Q: The target is a CUB domain-containing protein from the water flea Daphnia pulex, possibly just one domain of it: MCSNVTSAGTGVVQSPNFPADYGNGFRTCKVTIVVPAGKKIRLEFTTFNLETRKGFIKVNDRNSTYLSGVTGNTFPAVVTTTSNTVLLQFTSASSTKSNSVTYNWQATYTAV
The starting binder is a nanobody: QVQLQESGGGLVQAGGSLRLSCAVSGSLSSNYSMDWYRQAPGKQRELVASLISGIIMGYADSVKGRFTITRDNAKNTVYLQMNSLKPEDTAVYYCHADDLRRTFAPGKSEYWGQGTQVTVSS

Predicted complex (target, then binder):
């Protein structure tokens, strides 16, 4: 259960099992973030640890792609959308990785 | 504009093999997914296998170990090798692409093929 639609004007979106490792399973999660009409979305990652080239995040709406399949552990820039709706898509590859590193992510969003 | 055309479907006995092909016409950016989905009658479409930018992301549990997704960059074609086929693999198989650099408006980022039927007889 990793795909949903938000209905609050502020909130948190995060990886499965957060703060634990999001796991070795192949999955695609789609989160639609909706804030009140007339507002825009400010999205900021507060935790960002994707397995390089094995975990990807895309953030886009109808007008723009704000994050274009980012990977790794370099924090993405703060996203400010041009509309009140944005899609975050997280895809993780199946792997048999050593669990010496925790992979997870979390972002906060607000209506602005 | 990107177009996807599947081929290679057909009727096969259980235990047999098929290779599906998805020819891509047009240009995708350097960061895109290529995926295979399938839809059995009366069921929701399910993700079977996925590549992102040449990296195999994984397979549905029901096909793991039996199906392999590959890409031939020179031919701009993605394949699904299906081995040890079972009657429950019977479905229409769809090629799907998502260009991670494109927006839904003014363009679109997702593309679907028309589908190819795979029927596995017992």
């Amino acid at each position: 259960m990793c795909s949903n639609v938000t209905s609050a004007g502020t909130g948190v979106v995060q990886s499965p099992n957060f703060p634990a490792d999001y796991g070795n399973g192949f999955r695609t999660c789609k989160v639609t973030i909706v804030v009140p009409a007339g507002k825009k979305i400010r999205l900021e990652f507060t935790t960002f640890n994707l397995e390089t080239r094995k975990g990807f995040i895309k953030v886009n709406d109808r007008n723009s792609t704000y994050l274009s399949g980012v990977t790794g552990n370099t924090f993405p820039a703060v996203v400010t959308t041009t509309s009140n709706t944005v899609l975050l898509q997280f895809t993780s590859a199946s792997s048999t990785k050593s669990n010496s590193v925790t992979y997870n992510w979390q972002a906060t969003y607000t209506a602005v | 504009q990107v177009q996807l055309q599947e081929s290679g479907g057909g009727l096969v006995q259980a235990g047999g093999s098929l290779r599906l092909s998805c020819a891509v016409s047009g240009s995708l950016s350097s960061n895109y997914s290529m995926d295979w989905y399938r839809q059995a009658p009366g069921k929701q479409r399910e993700l079977v296998a996925s590549l992102i930018s040449g990296i195999i992301m994984g397979y549905a549990d029901s096909v793991k170990g039996r199906f392999t997704i590959t890409r031939d960059n020179a031919k701009n074609t993605v394949y699904l090798q299906m081995n040890s086929l079972k009657p429950e693999d019977t479905a229409v198989y769809y090629c799907h692409a998502d260009d991670l650099r494109r927006t839904f408006a003014p363009g679109k980022s997702e593309y679907w093929g028309q589908g190819t039927q795979v029927t596995v007889s017992s």
Where is the site?

A: It spans target strands carrying F56, K58, G69, Q89 and T91, and loops carrying F26, R53, N63 and S94. Numbering runs sequentially along each chain, with no antibody scheme. Every structure and binding change here is computed by a model, not measured.

Q: How is binding affected by M57L, in the binder's CDR2?

A: Negatively, by prediction. M57 lies against target F26, K54, F56, T91, S92 and A93, and makes a backbone hydrogen bond with S94. With leucine, the model cannot place the binder reliably. Methionine's long, flexible chain probably fits this patch better than a branched one.

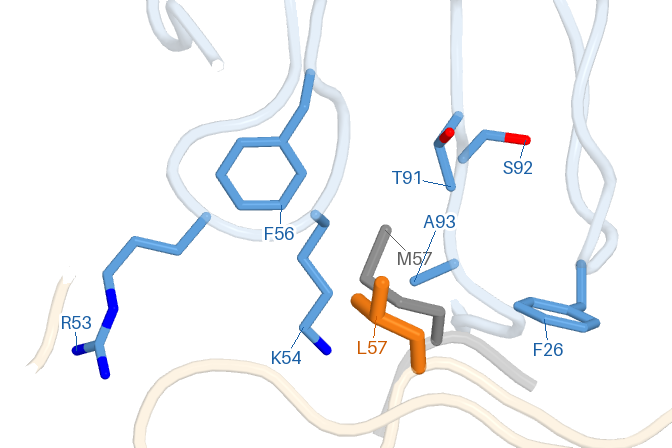
M57L, with the old side chain gray, the new one orange, and target residues including F26, F56 and T91 blue. The close-ups each come from a single predicted structure, whose polar contacts are dashed; the text follows the consensus of the predictions, so the two can differ.

Q: True or false: G58Q, next door, makes the nanobody a weaker binder.

A: True, it is predicted to be weaker. G58 only grazes target F26 and S94, yet glutamine leaves the pose uncertain. There may be little room for a side chain, or the backbone may need glycine's flexibility.

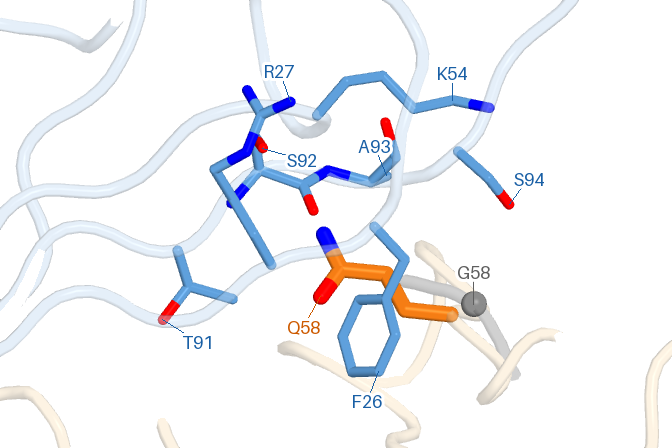
G58Q laid onto the earlier pose, with target F26 and S94.

Q: Would M57S tighten or loosen the grip?

A: Loosen it, the model says, with no dependable pose. Small, polar serine presumably cannot replace methionine's packing against target F26 and F56.

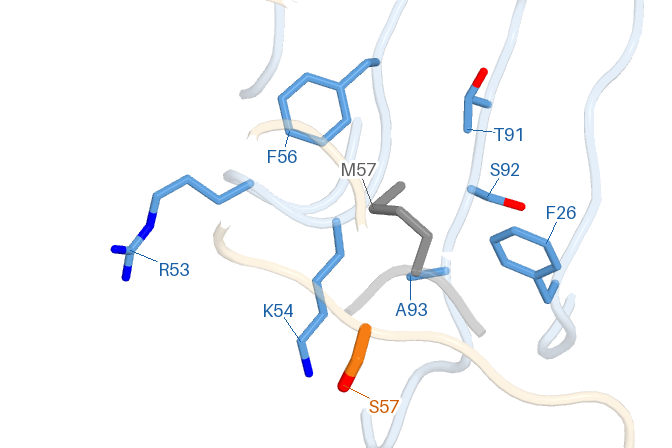
M57S with target F26, F56 and T91.

Q: Is M57A likely to hurt the interaction?

A: Yes, it likely does, and the placement is again unclear. Alanine is nonpolar but short, which suggests that reach matters here.

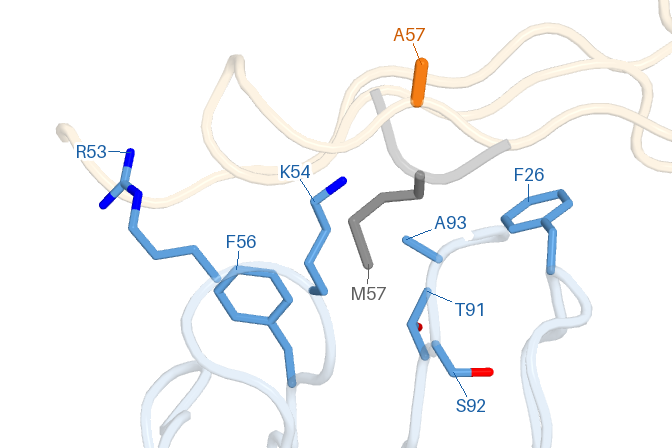
M57A laid onto the earlier pose, with target F26, F56 and T91.

Q: What does S33R, in CDR1, do to binding?

A: It improves predicted binding. Serine has no stable contact with the target, whereas arginine hydrogen-bonds to target T91, probably thanks to its longer reach. This variant becomes the working design.

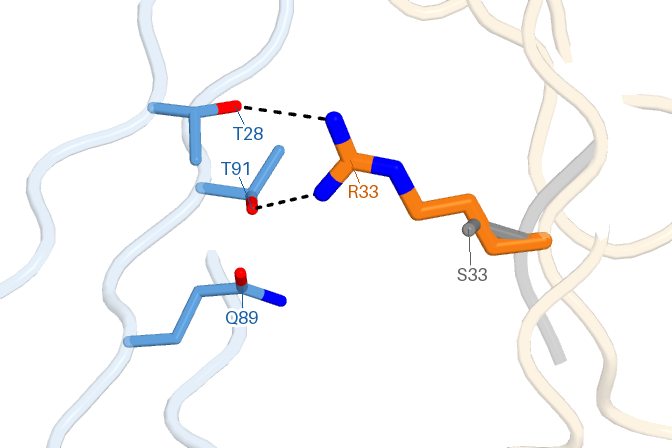
S33R with target T28, Q89 and T91.

Q: True or false: S109E, in CDR3, weakens binding.

A: True, in the prediction. Serine's hydrogen bond to target K58 disappears. Glutamate could in principle pair with that lysine, but it makes no lasting contact, so the swap is dropped.

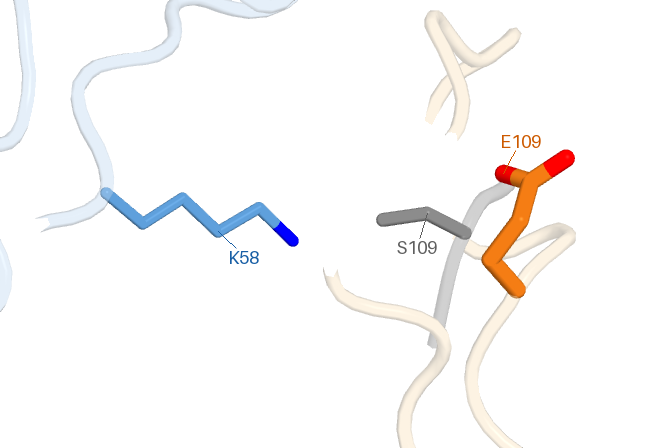
S109E with target K58.

Q: Would S53L+D99I, in CDR2 and CDR3, tighten or loosen the grip?

A: Tighten it, by prediction. L53 rests on target F56, a suitable partner for a hydrophobic chain, where serine had no steady contact. Position 99 makes none before or after. Binder Y32 also settles against target F56 and G69, and binder F104 against target Y66. Neither swap can take the credit alone, and both join the working design.

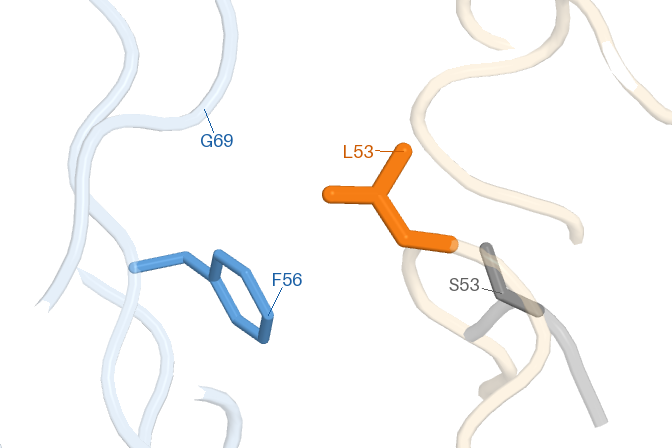
S53L with target F56 and G69.

Q: Is I52P, in CDR2, likely to hurt?

A: Yes, predicted binding falls sharply. I52 packs against target F56 and T91, and with proline no reliable pose emerges. Proline offers less reach and constrains the backbone, and either could spoil the fit.

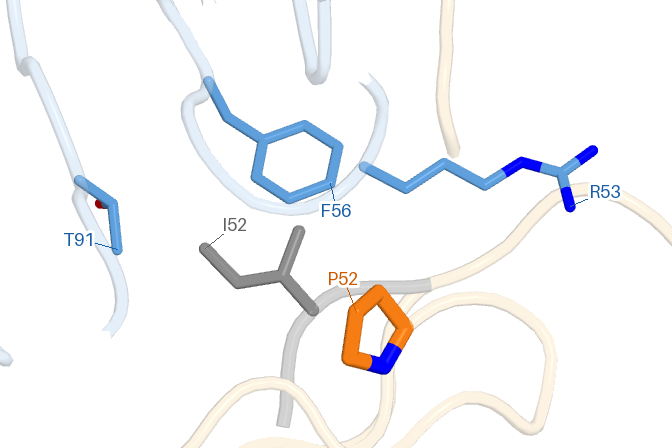
I52P with target F56 and T91.

Q: How does binding respond to G58Y+E110D, in CDR2 and CDR3?

A: Very negatively, in the model. G58 brushes target F26 and S94, and E110 brushes target K58; the variant has no trustworthy placement. Crowding at binder position 58 would fit the G58Q result, but the swaps cannot be separated.

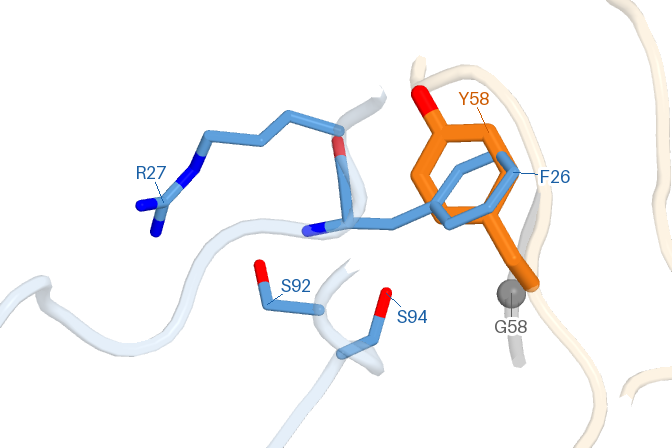
G58Y laid onto the earlier pose, with target F26 and S94.

Q: True or false: I52D+S109G makes a weaker binder.

A: True, it is predicted to be far weaker, with an uncertain pose. Aspartate brings charge to where I52 met target F56 and T91, while glycine lacks the hydroxyl S109 could offer target K58. Either or both may be responsible.

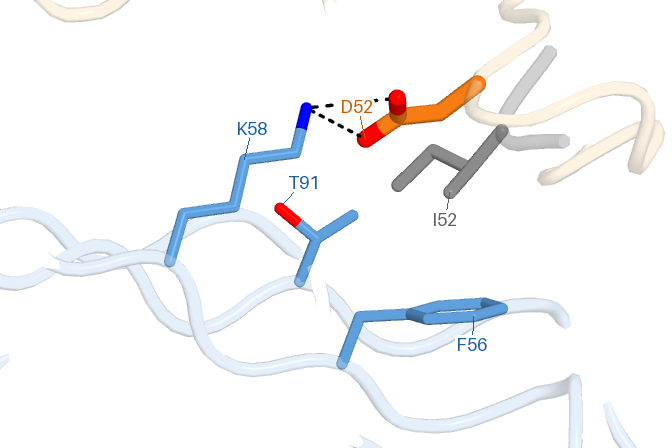
I52D with target F56, K58 and T91.

Q: Would L53V+G58R tighten or loosen the grip?

A: Loosen it greatly, says the model, which finds no convincing pose. Valine shortens the chain resting on target F56, and arginine adds bulk near target F26 and S94. This pair alone cannot show which matters more.

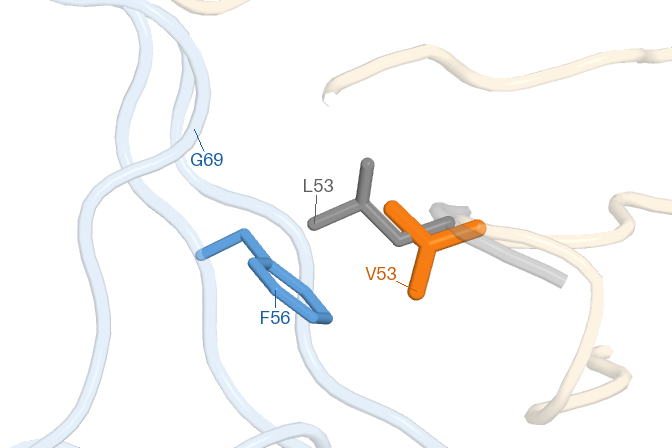
L53V laid onto the earlier pose, with target F56 and G69.

Q: Is P106D, in CDR3, likely to hurt?

A: No, it is predicted to help a great deal. Proline only skims target N63 and S64, and aspartate has no steady contact, so the effect seems indirect. Binder R33 and D98 gain hydrogen bonds to target Q89, and I99's backbone gains one to target K58. Meanwhile binder Y32 leaves target F56, F104 leaves target Y66, and G107 loses its backbone bond with target N63. Removing proline may let CDR3 settle differently. The working design takes this swap.

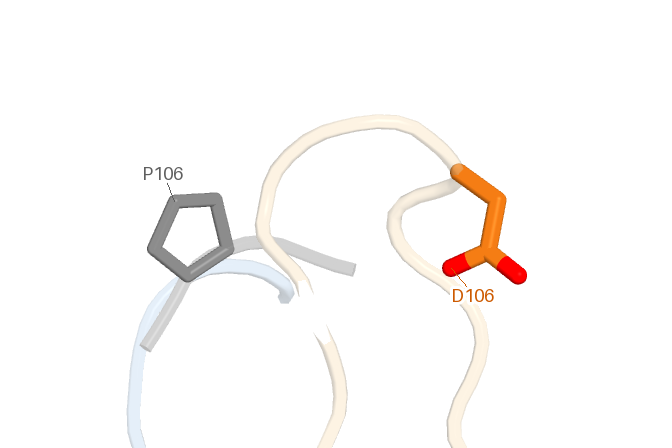
P106D, with the old binder laid onto the new pose and no target residue close enough to draw.

Q: How is binding affected by Y32S, in CDR1?

A: Very negatively, by prediction. Y32 lies against target K58 and G69, while serine has no stable partner. Binder R33 and D98 also lose their bonds to target Q89. New contacts, from L53's backbone to target R53 and from L100 to target K58, apparently do not compensate.

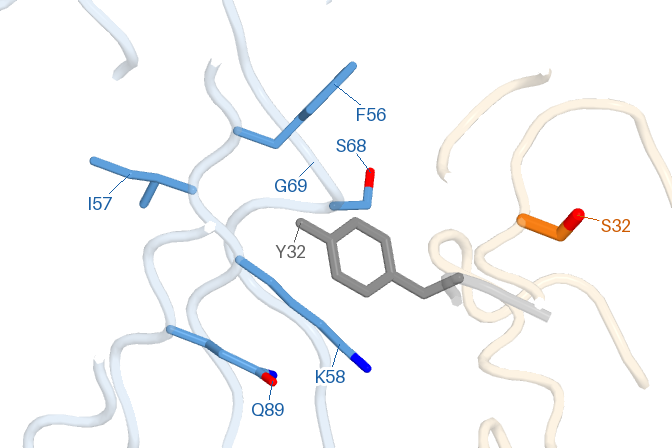
Y32S with target K58, G69 and Q89.

Q: True or false: I55P, in CDR2, weakens binding.

A: True, the computed loss is large. I55 leans on target R53, and proline leaves the binder without a clear position. It may remove useful packing or distort the loop.

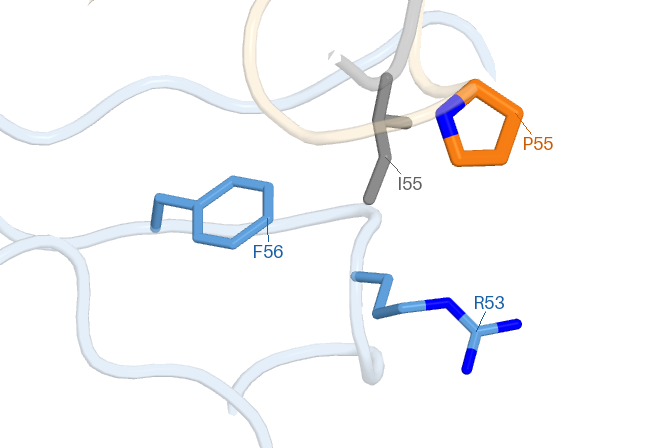
I55P laid onto the earlier pose, with target R53 and F56.

Q: On the present working design, would M57L tighten or loosen the grip?

A: It is predicted to loosen it greatly. Leucine keeps target F26, F56 and A93 and the backbone bond to S94, but loses T91 and S92. Binder L53 also comes off target F56. Hydrophobicity alone seems insufficient without methionine's shape.

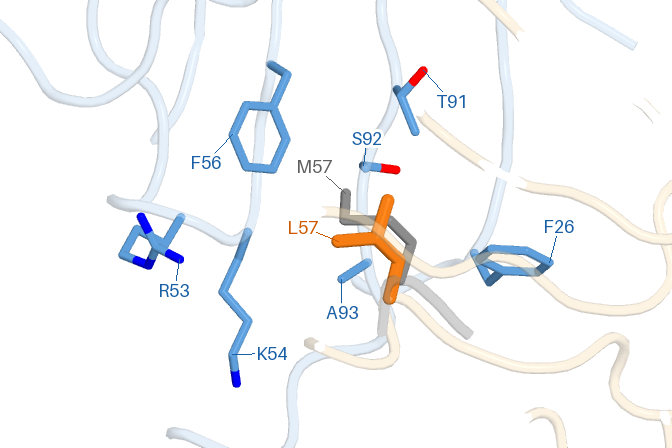
M57L with target F26, F56, T91 and S92.

Q: Is Y32N likely to hurt?

A: Yes, badly, in the model. Asparagine loses tyrosine's packing on target K58 and G69. Binder R33 lets go of target Q89, and L100 of target S68, although S109 regains its bond to target K58. As with serine, a small polar group seems a poor substitute for the broad ring.

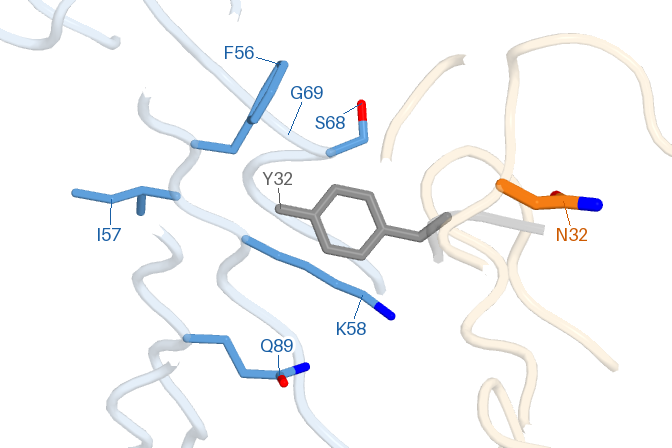
Y32N with target K58, S68, G69 and Q89.

Q: What does L53V alone do to binding?

A: Predicted binding drops steeply, and the pose becomes unreliable, even without G58R. Valine is shorter and branches nearer the backbone, so it may not reach target F56 as leucine does.

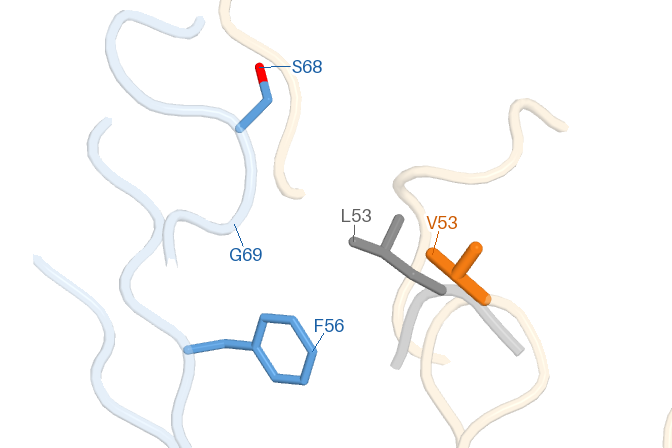
L53V laid onto the earlier pose, with target F56, S68 and G69.

Q: True or false: R102L, in CDR3, makes a weaker binder.

A: False; predicted binding barely shifts. Arginine just grazes target N63, while leucine packs against target R62, N63 and S64. Extra contact with this polar stretch brings no clear gain, so the working design keeps arginine.

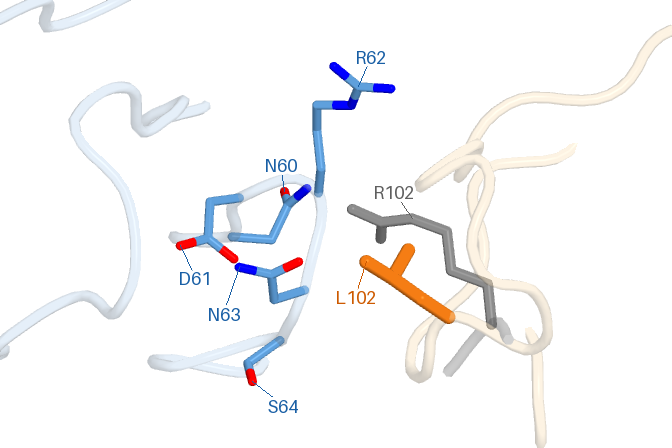
R102L with target R62, N63 and S64.

Q: Would F104S, also in CDR3, tighten or loosen the grip?

A: Neither, likely. F104 only brushes target R62 and N63, and serine makes no steady contact, so the ring appears to contribute little. The swap is not kept.

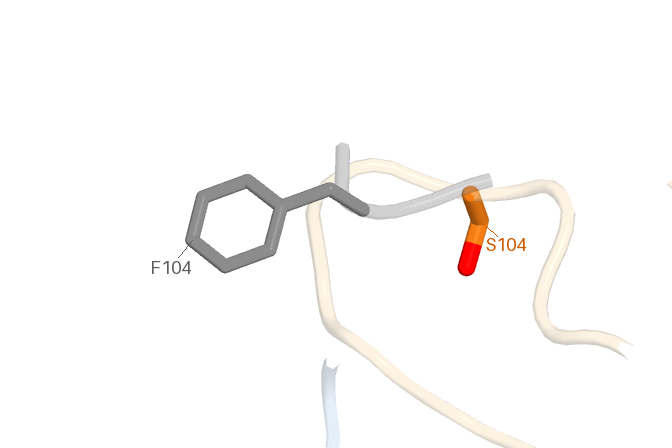
F104S, with the old binder laid onto the new pose and no target residue close enough to draw.

Q: Which design is best overall?

A: The one carrying S33R+S53L+D99I+P106D, with a confidently modelled interface and far better predicted binding than the start: QVQLQESGGGLVQAGGSLRLSCAVSGSLSSNYRMDWYRQAPGKQRELVASLILGIIMGYADSVKGRFTITRDNAKNTVYLQMNSLKPEDTAVYYCHADILRRTFADGKSEYWGQGTQVTVSS

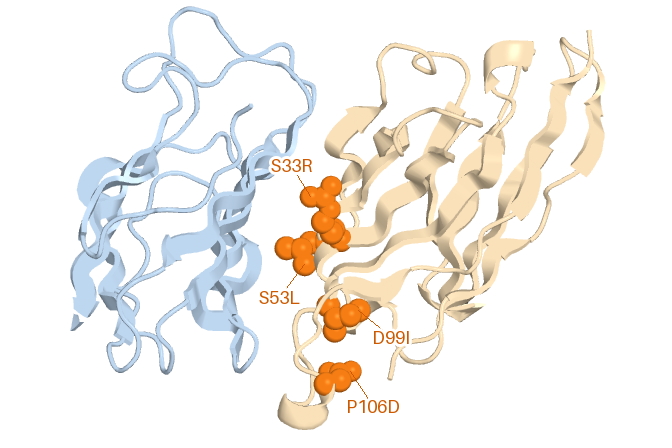
The final complex, with the target pale blue, the binder pale orange, and side chains that differ from the start as orange spheres.

Q: What does this target want from a binder?

A: The predictions favor well-fitted hydrophobic packing around target F26 and F56: methionine at binder position 57, isoleucine at 52 and leucine at 53. Binder L47 and S50 also meet F26, and I55 rests on target R53.

Beside that patch, they favor binder Y32's ring against target K58 and G69, and a long hydrogen-bond donor, R33, reaching target T28, Q89 and T91. Binder D98 forms a salt bridge with target K58 and bonds to Q89, I99's backbone also holds K58, and E110 pairs with target K30. Aspartate is preferred to proline at binder position 106, apparently indirectly.

They disfavor shorter side chains at binder positions 32, 53 and 57, proline at 52 or 55, and bulk in place of G58. Binder positions 102 and 104 appear more forgiving.